Q: The target is the CBM20 domain of Caenorhabditis elegans putative glycerophosphocholine phosphodiesterase GPCPD1 homolog 1.

Target sequence: MDQDYKAHFKVFCSEVREWEKIHVVGSLPVLGEWNPRKSFPLTKSTDEENTFHAIVSVPSSIKEFNFRYIRVMYLDPSENNTSEPIMVLSKWETFNNARTCLIGVESQDGVARKNITDQFGS

Starting antibody Fv, numbered sequentially along each chain: VH: QVQLVQSGAEVKKPGSSVKVSCKASGYSFTRHAINWVRQAPGQGLEYLGIIYPGPGGINYNEKFKGRVTITADKSTSTAYMELSSLRSEDTAVYYCARSDITDDGILNPGDVWGQGTMVTVSS VL: DVVMTQSPLSLPVTLGQPASISCRSSQSLLDSLGINDLYWFQQRPGQSPRRLIYQASNRDSGVPDRFSGSGSGTDFTLKISRVEAEDVGVYYCMQYLEHPATFGQGTKLEIK

Predicted starting complex, target first:
Amino acid sequence: MDQDYKAHFKVFCSEVREWEKIHVVGSLPVLGEWNPRKSFPLTKSTDEENTFHAIVSVPSSIKEFNFRYIRVMYLDPSENNTSEPIMVLSKWETFNNARTCLIGVESQDGVARKNITDQFGS
Amino acid sequence: QVQLVQSGAEVKKPGSSVKVSCKASGYSFTRHAINWVRQAPGQGLEYLGIIYPGPGGINYNEKFKGRVTITADKSTSTAYMELSSLRSEDTAVYYCARSDITDDGILNPGDVWGQGTMVTVSS
Amino acid sequence: DVVMTQSPLSLPVTLGQPASISCRSSQSLLDSLGINDLYWFQQRPGQSPRRLIYQASNRDSGVPDRFSGSGSGTDFTLKISRVEAEDVGVYYCMQYLEHPATFGQGTKLEIK
Repeated sequence: MDQDYKAHFKVFCSEVREWEKIHVVGSLPVLGEWNPRKSFPLTKSTDEENTFHAIVSVPSSIKEFNFRYIRVMYLDPSENNTSEPIMVLSKWETFNNARTCLIGVESQDGVARKNITDQFGS
Repeated sequence: QVQLVQSGAEVKKPGSSVKVSCKASGYSFTRHAINWVRQAPGQGLEYLGIIYPGPGGINYNEKFKGRVTITADKSTSTAYMELSSLRSEDTAVYYCARSDITDDGILNPGDVWGQGTMVTVSS
Repeated sequence: DVVMTQSPLSLPVTLGQPASISCRSSQSLLDSLGINDLYWFQQRPGQSPRRLIYQASNRDSGVPDRFSGSGSGTDFTLKISRVEAEDVGVYYCMQYLEHPATFGQGTKLEIK
């Protein structure tokens, strides 16, 4: 099996509410196959305001995948909850088409890495 | 059985405030959302806002920003809507309505409604 | 705000005949999953609204199968295949995609 490469997502979003989180959802299984409940969580940056990051391993066989950023929330955030967390979609980024990541173009980095930098909704 | 039971009818003078309660029973209050909607006599439905009691989130219709306050008390499973600086055009039936979630992760409004609270504003 | 426009606003119908109510939105209600955040409510005289249809085409539990919803994007329809006396009331469409949520003006269904 070929090595995975690392897709580095970085998105700016000033509209996120204090009870919301930013996730990425997309065509790949690791991105939930467009199911918001299986989306991949982003982490808020400590260094850059309103900036969110994720690193996702993508099989080297994948040449192209599609994705969007979403705002989500947990309706029942209890720590002692023995039932499955209830995550709901708050808002899709407003955008006519899903974003496309093209992979398989030779990168200068020699490491299987792809940097993706976006602004939520644009 | 899932129920939303609202407080009784109110008659108010212009310039005063009203606080309508919506007591939930038969379900986990923090696992759902509550919308507030009003209907003036003979008129259509108008959205006021939503509260998510679990995470504590609130979104208001900007038309009412500054006059409407939506709150919830998790210990009593009760949502509240308070409308201040009342005017005659605020005369309406005020409803609370639950949102439920489907398997796709989407919140869907109005699967259960309260009985409505008539608020009459007259001098 | 998303504007929801219903047609007709008044709908007199003979018992047993079909009825159709149109709802149009000022922007697409289709999300990235192909799901329309469009809802239909019935309000019988003197009662609270009752949800009939969620996500444009899904009938709620306990709603008779003579009610059906269709459409996508900006153009939606509620159909009643055979109108019964109990169907008298006002029908509202609602979008829940964009905050604030908004309703159509309502369609008053009456028996001729």

All structures and effects on binding here are computed predictions, not measurements.

The first design is VH H32I/N59H. VH His32 grazes target Leu75, and VH Asn59 hydrogen-bonds to target Arg17. Which way, if any, would binding move?

A: Downward, by prediction. VH Ile32 still grazes Leu75, while VH His59 leaves Arg17 for target Lys91 and Trp92, and VL Ser32 loses its contacts. That rearrangement may be the cost, though neither substitution is tested alone. The start remains the working design.

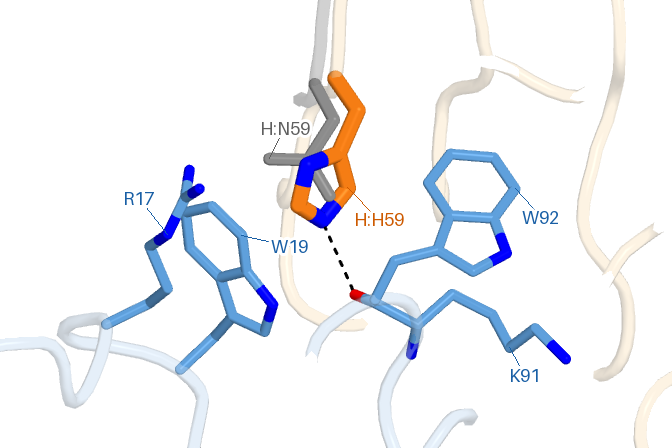
VH N59H, old side chain gray and new orange, with target Arg17, Trp19, Lys91 and Trp92 in blue. Only one of the repeated predictions is pictured each time, with dashes for its possible hydrogen bonds; the description keeps to bonds found in a majority of the models.

Q: VH Pro55 rests on target Leu75, and VH Ile58 skims target Arg17 and Trp19. Does VH P55I/I58M make the binder less sticky?

A: No, it is predicted to be about equally sticky, and is not kept. VH Ile55 spreads over target Trp19, Met73, Leu75 and Pro77, and VH Met58 meets Trp19. Lost packing on target Val88 and Trp34 may offset this.

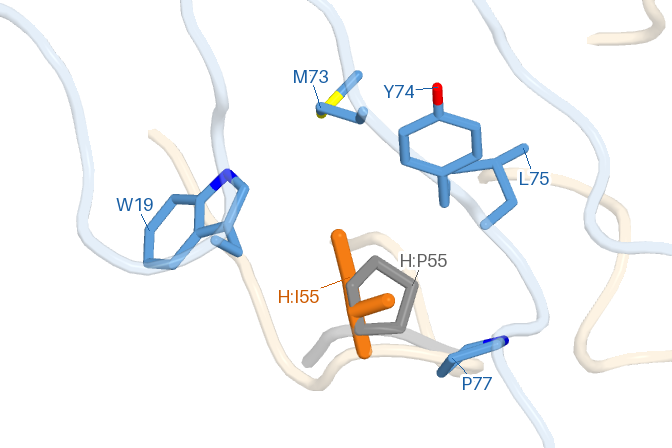
VH P55I with target Trp19, Met73, Leu75 and Pro77.

Q: VH Gly54 brushes target Leu75 and Pro77; VL Ser32 hydrogen-bonds to target Arg68 and lies against Trp92. Would VH G54F with VL S32N improve the working design?

A: No, the prediction is a lateral change, so neither stays. VL Asn32 preserves the serine's contacts. VH Phe54 meets target Leu75 and Asp76, but VH Arg31 loses its salt bridge to Asp76, plausibly an even trade.

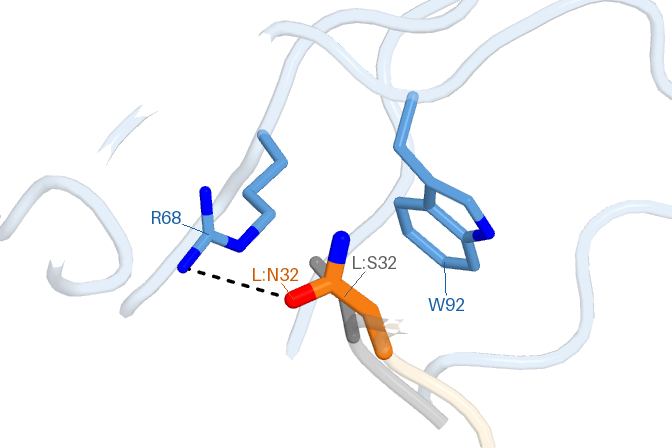
VL S32N with target Arg68 and Trp92.

Q: VH Gly57 and Asp103 lightly touch target Trp19 and Arg37, respectively, and VL Leu33 nestles against target Trp34, Pro36 and Trp92. Where would VH G57L/D103E with VL L33Y take binding?

A: Predicted binding falls, and the design is dropped. The antibody cannot be placed reliably on the target, so contacts offer no explanation.

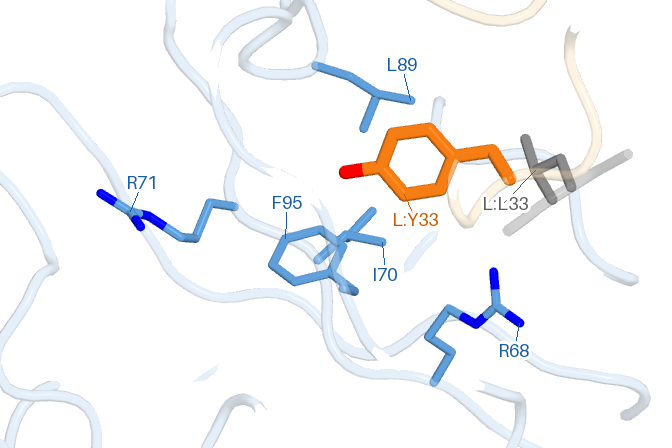
VL L33Y, the old binder overlaid on the new pose, with target Arg68, Ile70, Arg71, Leu89 and Phe95.

Q: VH Ser28 and Ala33 have no steady partners, while VL Ser32 contacts target Arg68 and Trp92. Is the binder less sticky with VH S28T/A33G and VL S32P?

A: No, it is predicted to be stickier, and becomes the working design. VL Pro32 gives up the hydrogen bond and packs against target Arg68, Trp92 and Phe95. A rigid nonpolar ring may suit this aromatic patch, though the VH substitutions could contribute despite making little contact.

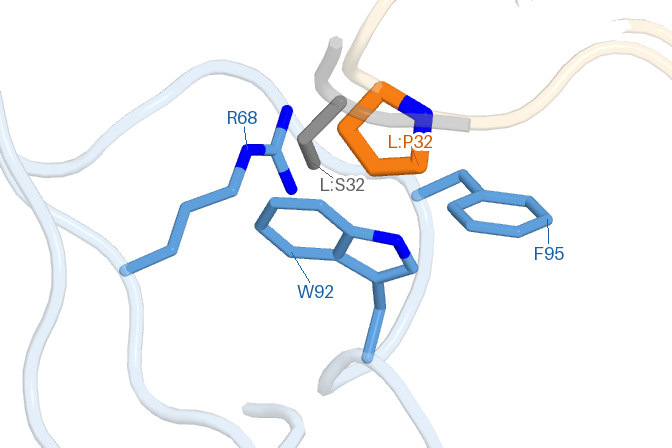
VL S32P with target Arg68, Trp92 and Phe95.

Q: VH Pro55 now touches target Tyr74 and Leu75, VH Leu107 touches target Val88, and VL Ala56 has no steady contact. Would VH P55V/L107P with VL A56G be an improvement?

A: Yes, a slight predicted one, and all three carry forward. VH Val55 spans target Trp19 and Leu75, VH Pro107 retains Val88, and VH Thr30 gains a hydrogen bond to the target's Asp76 backbone. VL Gly56 stays out of contact. Valine may fit its hydrophobic patch better, but its effect is not isolated.

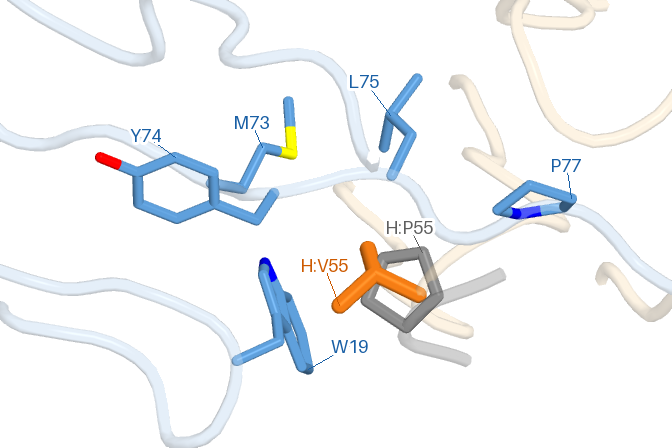
VH P55V with target Trp19, Tyr74 and Leu75.

Q: VH Gly56 and Ile58 both skim target Trp19, the latter also Arg17. In what direction would VH G56N/I58V move binding?

A: Predicted binding stays put, as does the working design. VH Asn56 finds no steady partner and VH Val58 remains peripheral, suggesting that these side chains bear little load.

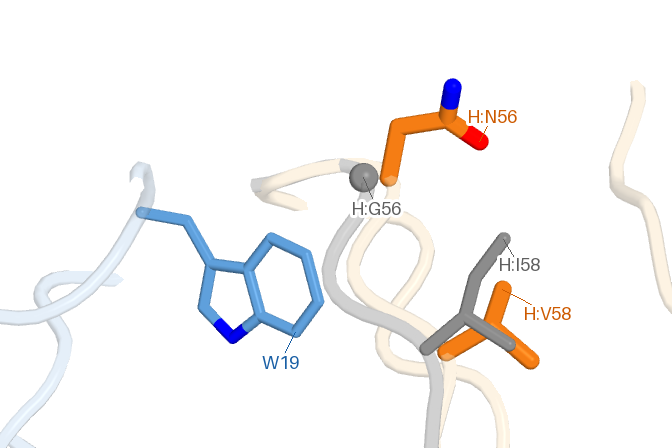
VH G56N/I58V with target Trp19.

Q: VH Tyr52 covers target Met73, Leu75 and Val88, VH Gly57 grazes target Trp19, and VH Ile101 meets Val88. Does VH Y52L/G57M/I101M loosen the grip?

A: Yes, weaker binding is predicted, so it is set aside. VH Met57 packs against target Trp19 and Met73, and VH Met101 keeps Val88, but VH Leu52 reaches only Met73. Losing the broad aromatic ring may matter, as may the loss of VH Asn59's hydrogen bond.

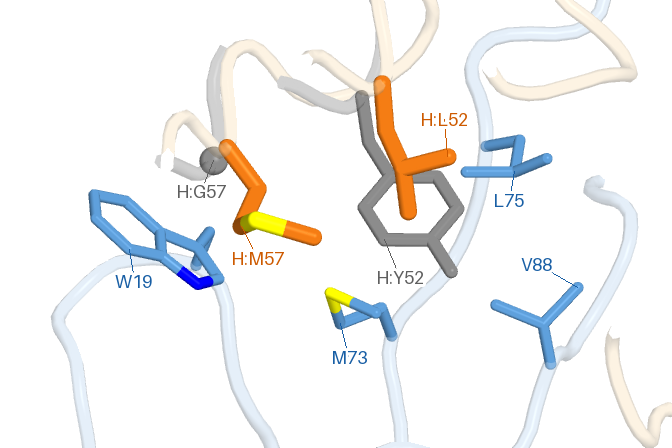
VH Y52L/G57M with target Trp19, Met73, Leu75 and Val88.

Q: VH Gly56 brushes target Trp19, and VL His99 lacks a steady contact. Would switching to VH G56N with VL H99F help?

A: No, it is modelled as a sideways step and not adopted. Neither new side chain engages the target firmly, which probably explains why.

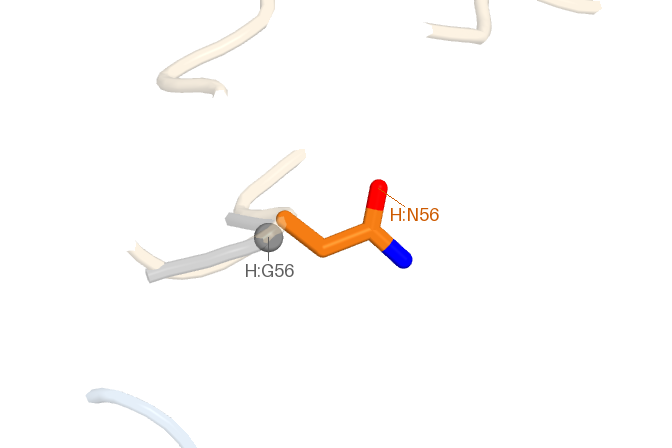
VH G56N, with no target residue near enough to draw.

Q: VH Ile58 skims target Arg17 and Trp19, and VH Asp103 hydrogen-bonds through its backbone to target Arg37. How would VH I58L/D103W shift binding?

A: No real shift is predicted, and the working design stands. VH Leu58 stays peripheral. VH Trp103 keeps the backbone bond, which needs no particular side chain, and adds target Asn35; hydrogen bonds lost elsewhere may cancel that gain.

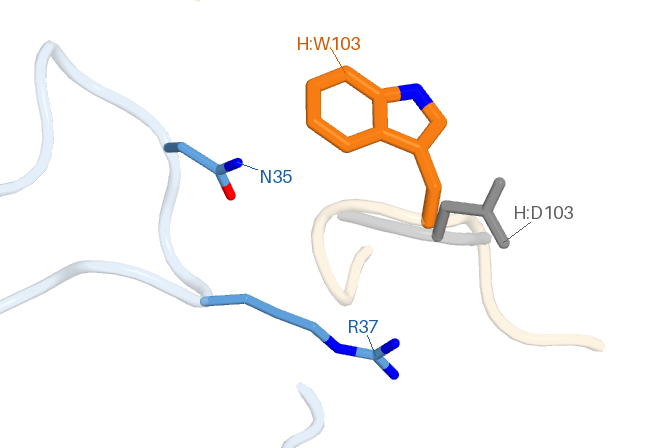
VH D103W with target Asn35 and Arg37.

Q: VH Tyr52 covers target Met73, Leu75 and Val88, VH Gly54 bonds backbone to backbone with target Asp76, and VL Pro32 sits on target Arg68 and Trp92. Is VH Y52L/G54R with VL P32V less sticky?

A: Yes, far less by prediction, and it is discarded. No dependable pose emerges to explain the loss. Disturbing three contact points together may be too much.

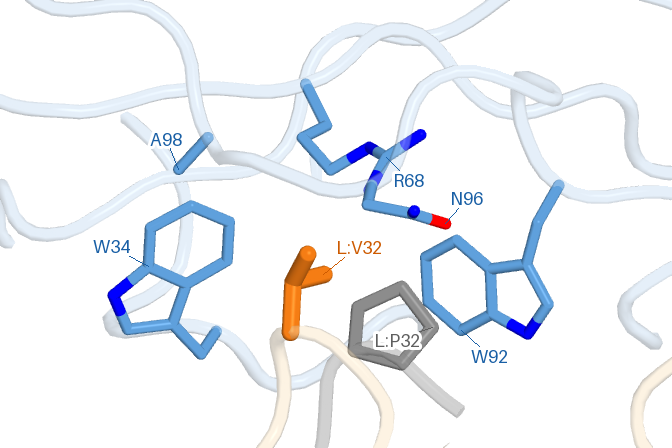
VL P32V with target Trp34, Arg68 and Trp92.

Q: VH Ile58 skims target Arg17 and Trp19, VH Thr102 brushes target Arg37, and VH Asp111 has no steady partner. Would VH I58V/T102D/D111A be an improvement?

A: No, it is a predicted lateral change and is not kept. The backbones of VH Val58 and Asp102 hydrogen-bond to target Arg17 and Arg37, respectively, but VH Tyr52 loses target Leu75 and Val88, perhaps balancing the gains.

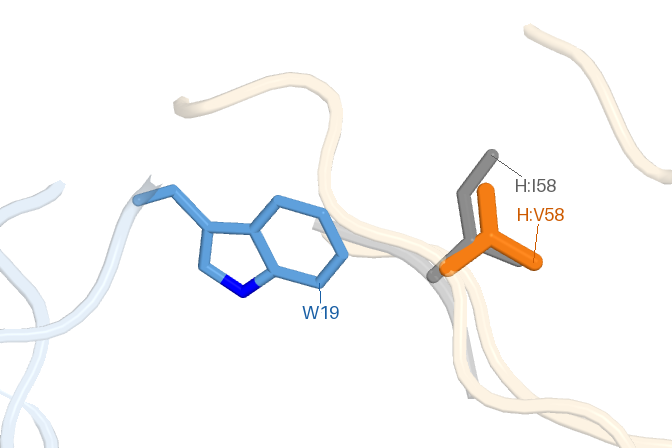
VH I58V with target Trp19.

Q: In the working design, VH Tyr52 lies across target Met73, Leu75 and Val88, while VH Gly57 and Thr102 graze target Trp19 and Arg37, respectively. Which way would VH Y52W/G57L/T102E move binding?

A: Sharply downward by prediction, so it is dropped. VH Trp52 keeps the tyrosine's partners, VH Leu57 meets target Trp19, Glu20 and Met73, and VH Glu102 only grazes Arg37. VH Thr30 loses its contacts, which hardly explains so large a fall. Every design enlarging VH Gly57 fares worse, hinting that the loop needs glycine, although other substitutions always come along.

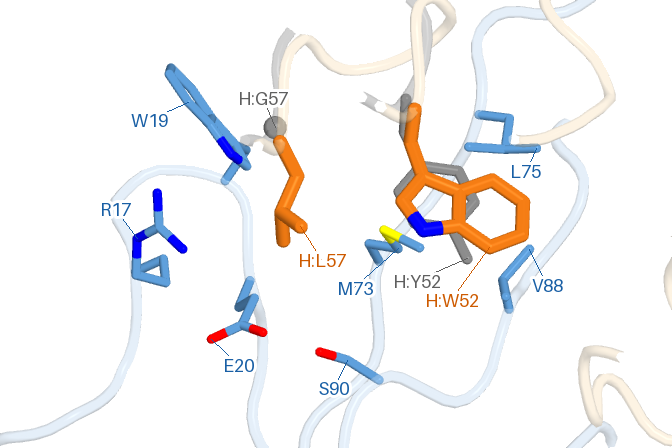
VH Y52W/G57L with target Trp19, Glu20, Met73, Leu75 and Val88.

Q: VH Thr28 has no steady contact, and VH Val55 rests against target Trp19 and Leu75. Does VH T28L/V55F make the binder less sticky?

A: Yes, it is predicted to be far less sticky, and is set aside. VH Leu28 reaches target Asn81, and VH Phe55 covers target Trp19, Met73, Tyr74 and Leu75. However, VH Thr30 and Gly54 both lose their hydrogen bonds to the target's Asp76 backbone. Either bulkier side chain might be displacing that target loop.

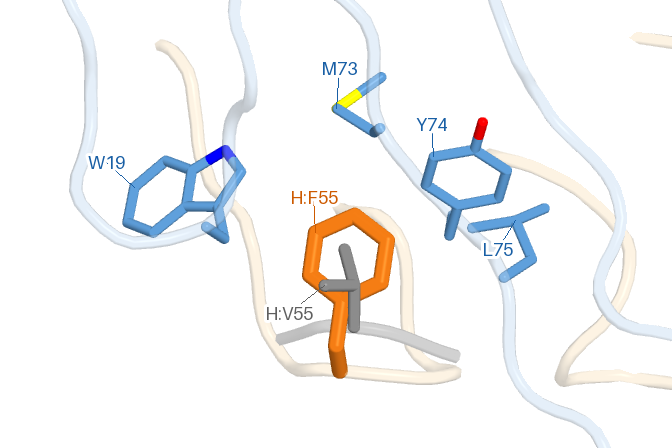
VH V55F with target Trp19, Met73, Tyr74 and Leu75.

Q: VH Ile58 lightly touches target Arg17 and Trp19, and VH Asp104 lies against target Asn35. Would VH I58V/D104L beat the working design?

A: Yes, it is a slight predicted improvement, and both substitutions stay. VH Val58 remains peripheral, while VH Leu104 covers target Asn35 and Pro36. Leucine against the nonpolar proline ring is a plausible reason, since earlier designs containing VH I58V come out level, but neither substitution is isolated.

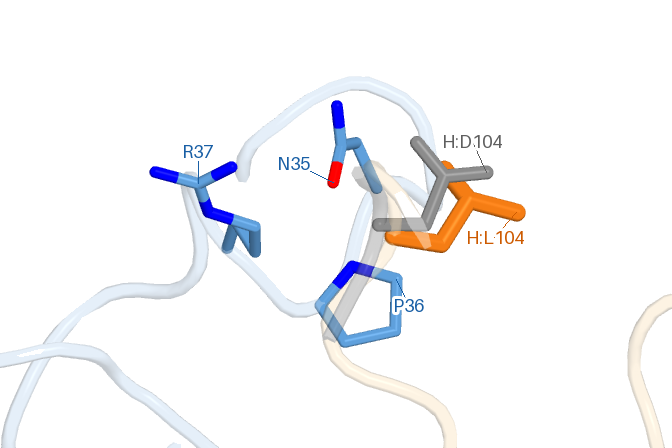
VH D104L with target Asn35, Pro36 and Arg37.

Q: Which design is best overall?

A: That last one, carrying VH S28T/A33G/P55V/I58V/D104L/L107P and VL S32P/A56G. It is predicted to bind far better than the start, with a confidently modelled interface.

Final sequence: VH: QVQLVQSGAEVKKPGSSVKVSCKASGYTFTRHGINWVRQAPGQGLEYLGIIYPGVGGVNYNEKFKGRVTITADKSTSTAYMELSSLRSEDTAVYYCARSDITDLGIPNPGDVWGQGTMVTVSS VL: DVVMTQSPLSLPVTLGQPASISCRSSQSLLDPLGINDLYWFQQRPGQSPRRLIYQGSNRDSGVPDRFSGSGSGTDFTLKISRVEAEDVGVYYCMQYLEHPATFGQGTKLEIK

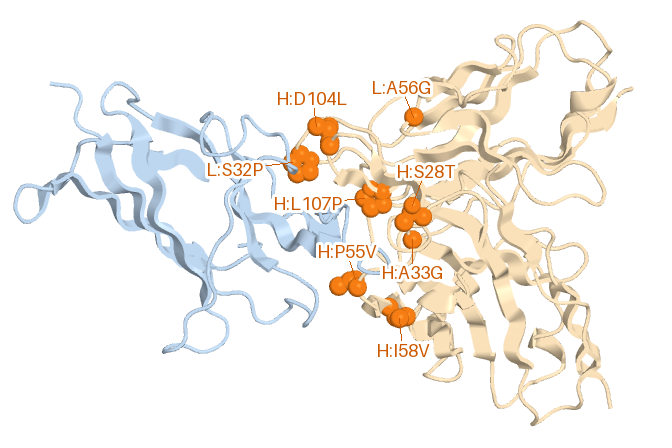
The final complex, target pale blue and binder pale orange, with side chains that differ from the start as orange spheres.

Q: What does this target want from a binder?

A: The predictions favor mostly compact nonpolar side chains around an aromatic VH Tyr52, which covers target Met73, Leu75 and Val88. VH Val55 meets target Trp19 and Leu75, VH Ile101 and Pro107 share target Val88, and VH Leu104 covers target Asn35 and Pro36. VL Pro32 and Leu33 both lie against target Trp92.

They also favor keeping the polar links: VH Asn59 to target Arg17, the salt bridge from VL Glu98 to target Lys91, and backbone hydrogen bonds from VH Asp103 and Gly105 to target Arg37 and Leu89, respectively.

Designs that enlarge VH Gly57, replace VH Tyr52, or carry VH N59H, VH V55F or VL L33Y are predicted to fare worse, though always alongside other substitutions. Extra contacts from bulkier side chains often bring no predicted gain when existing ones are lost.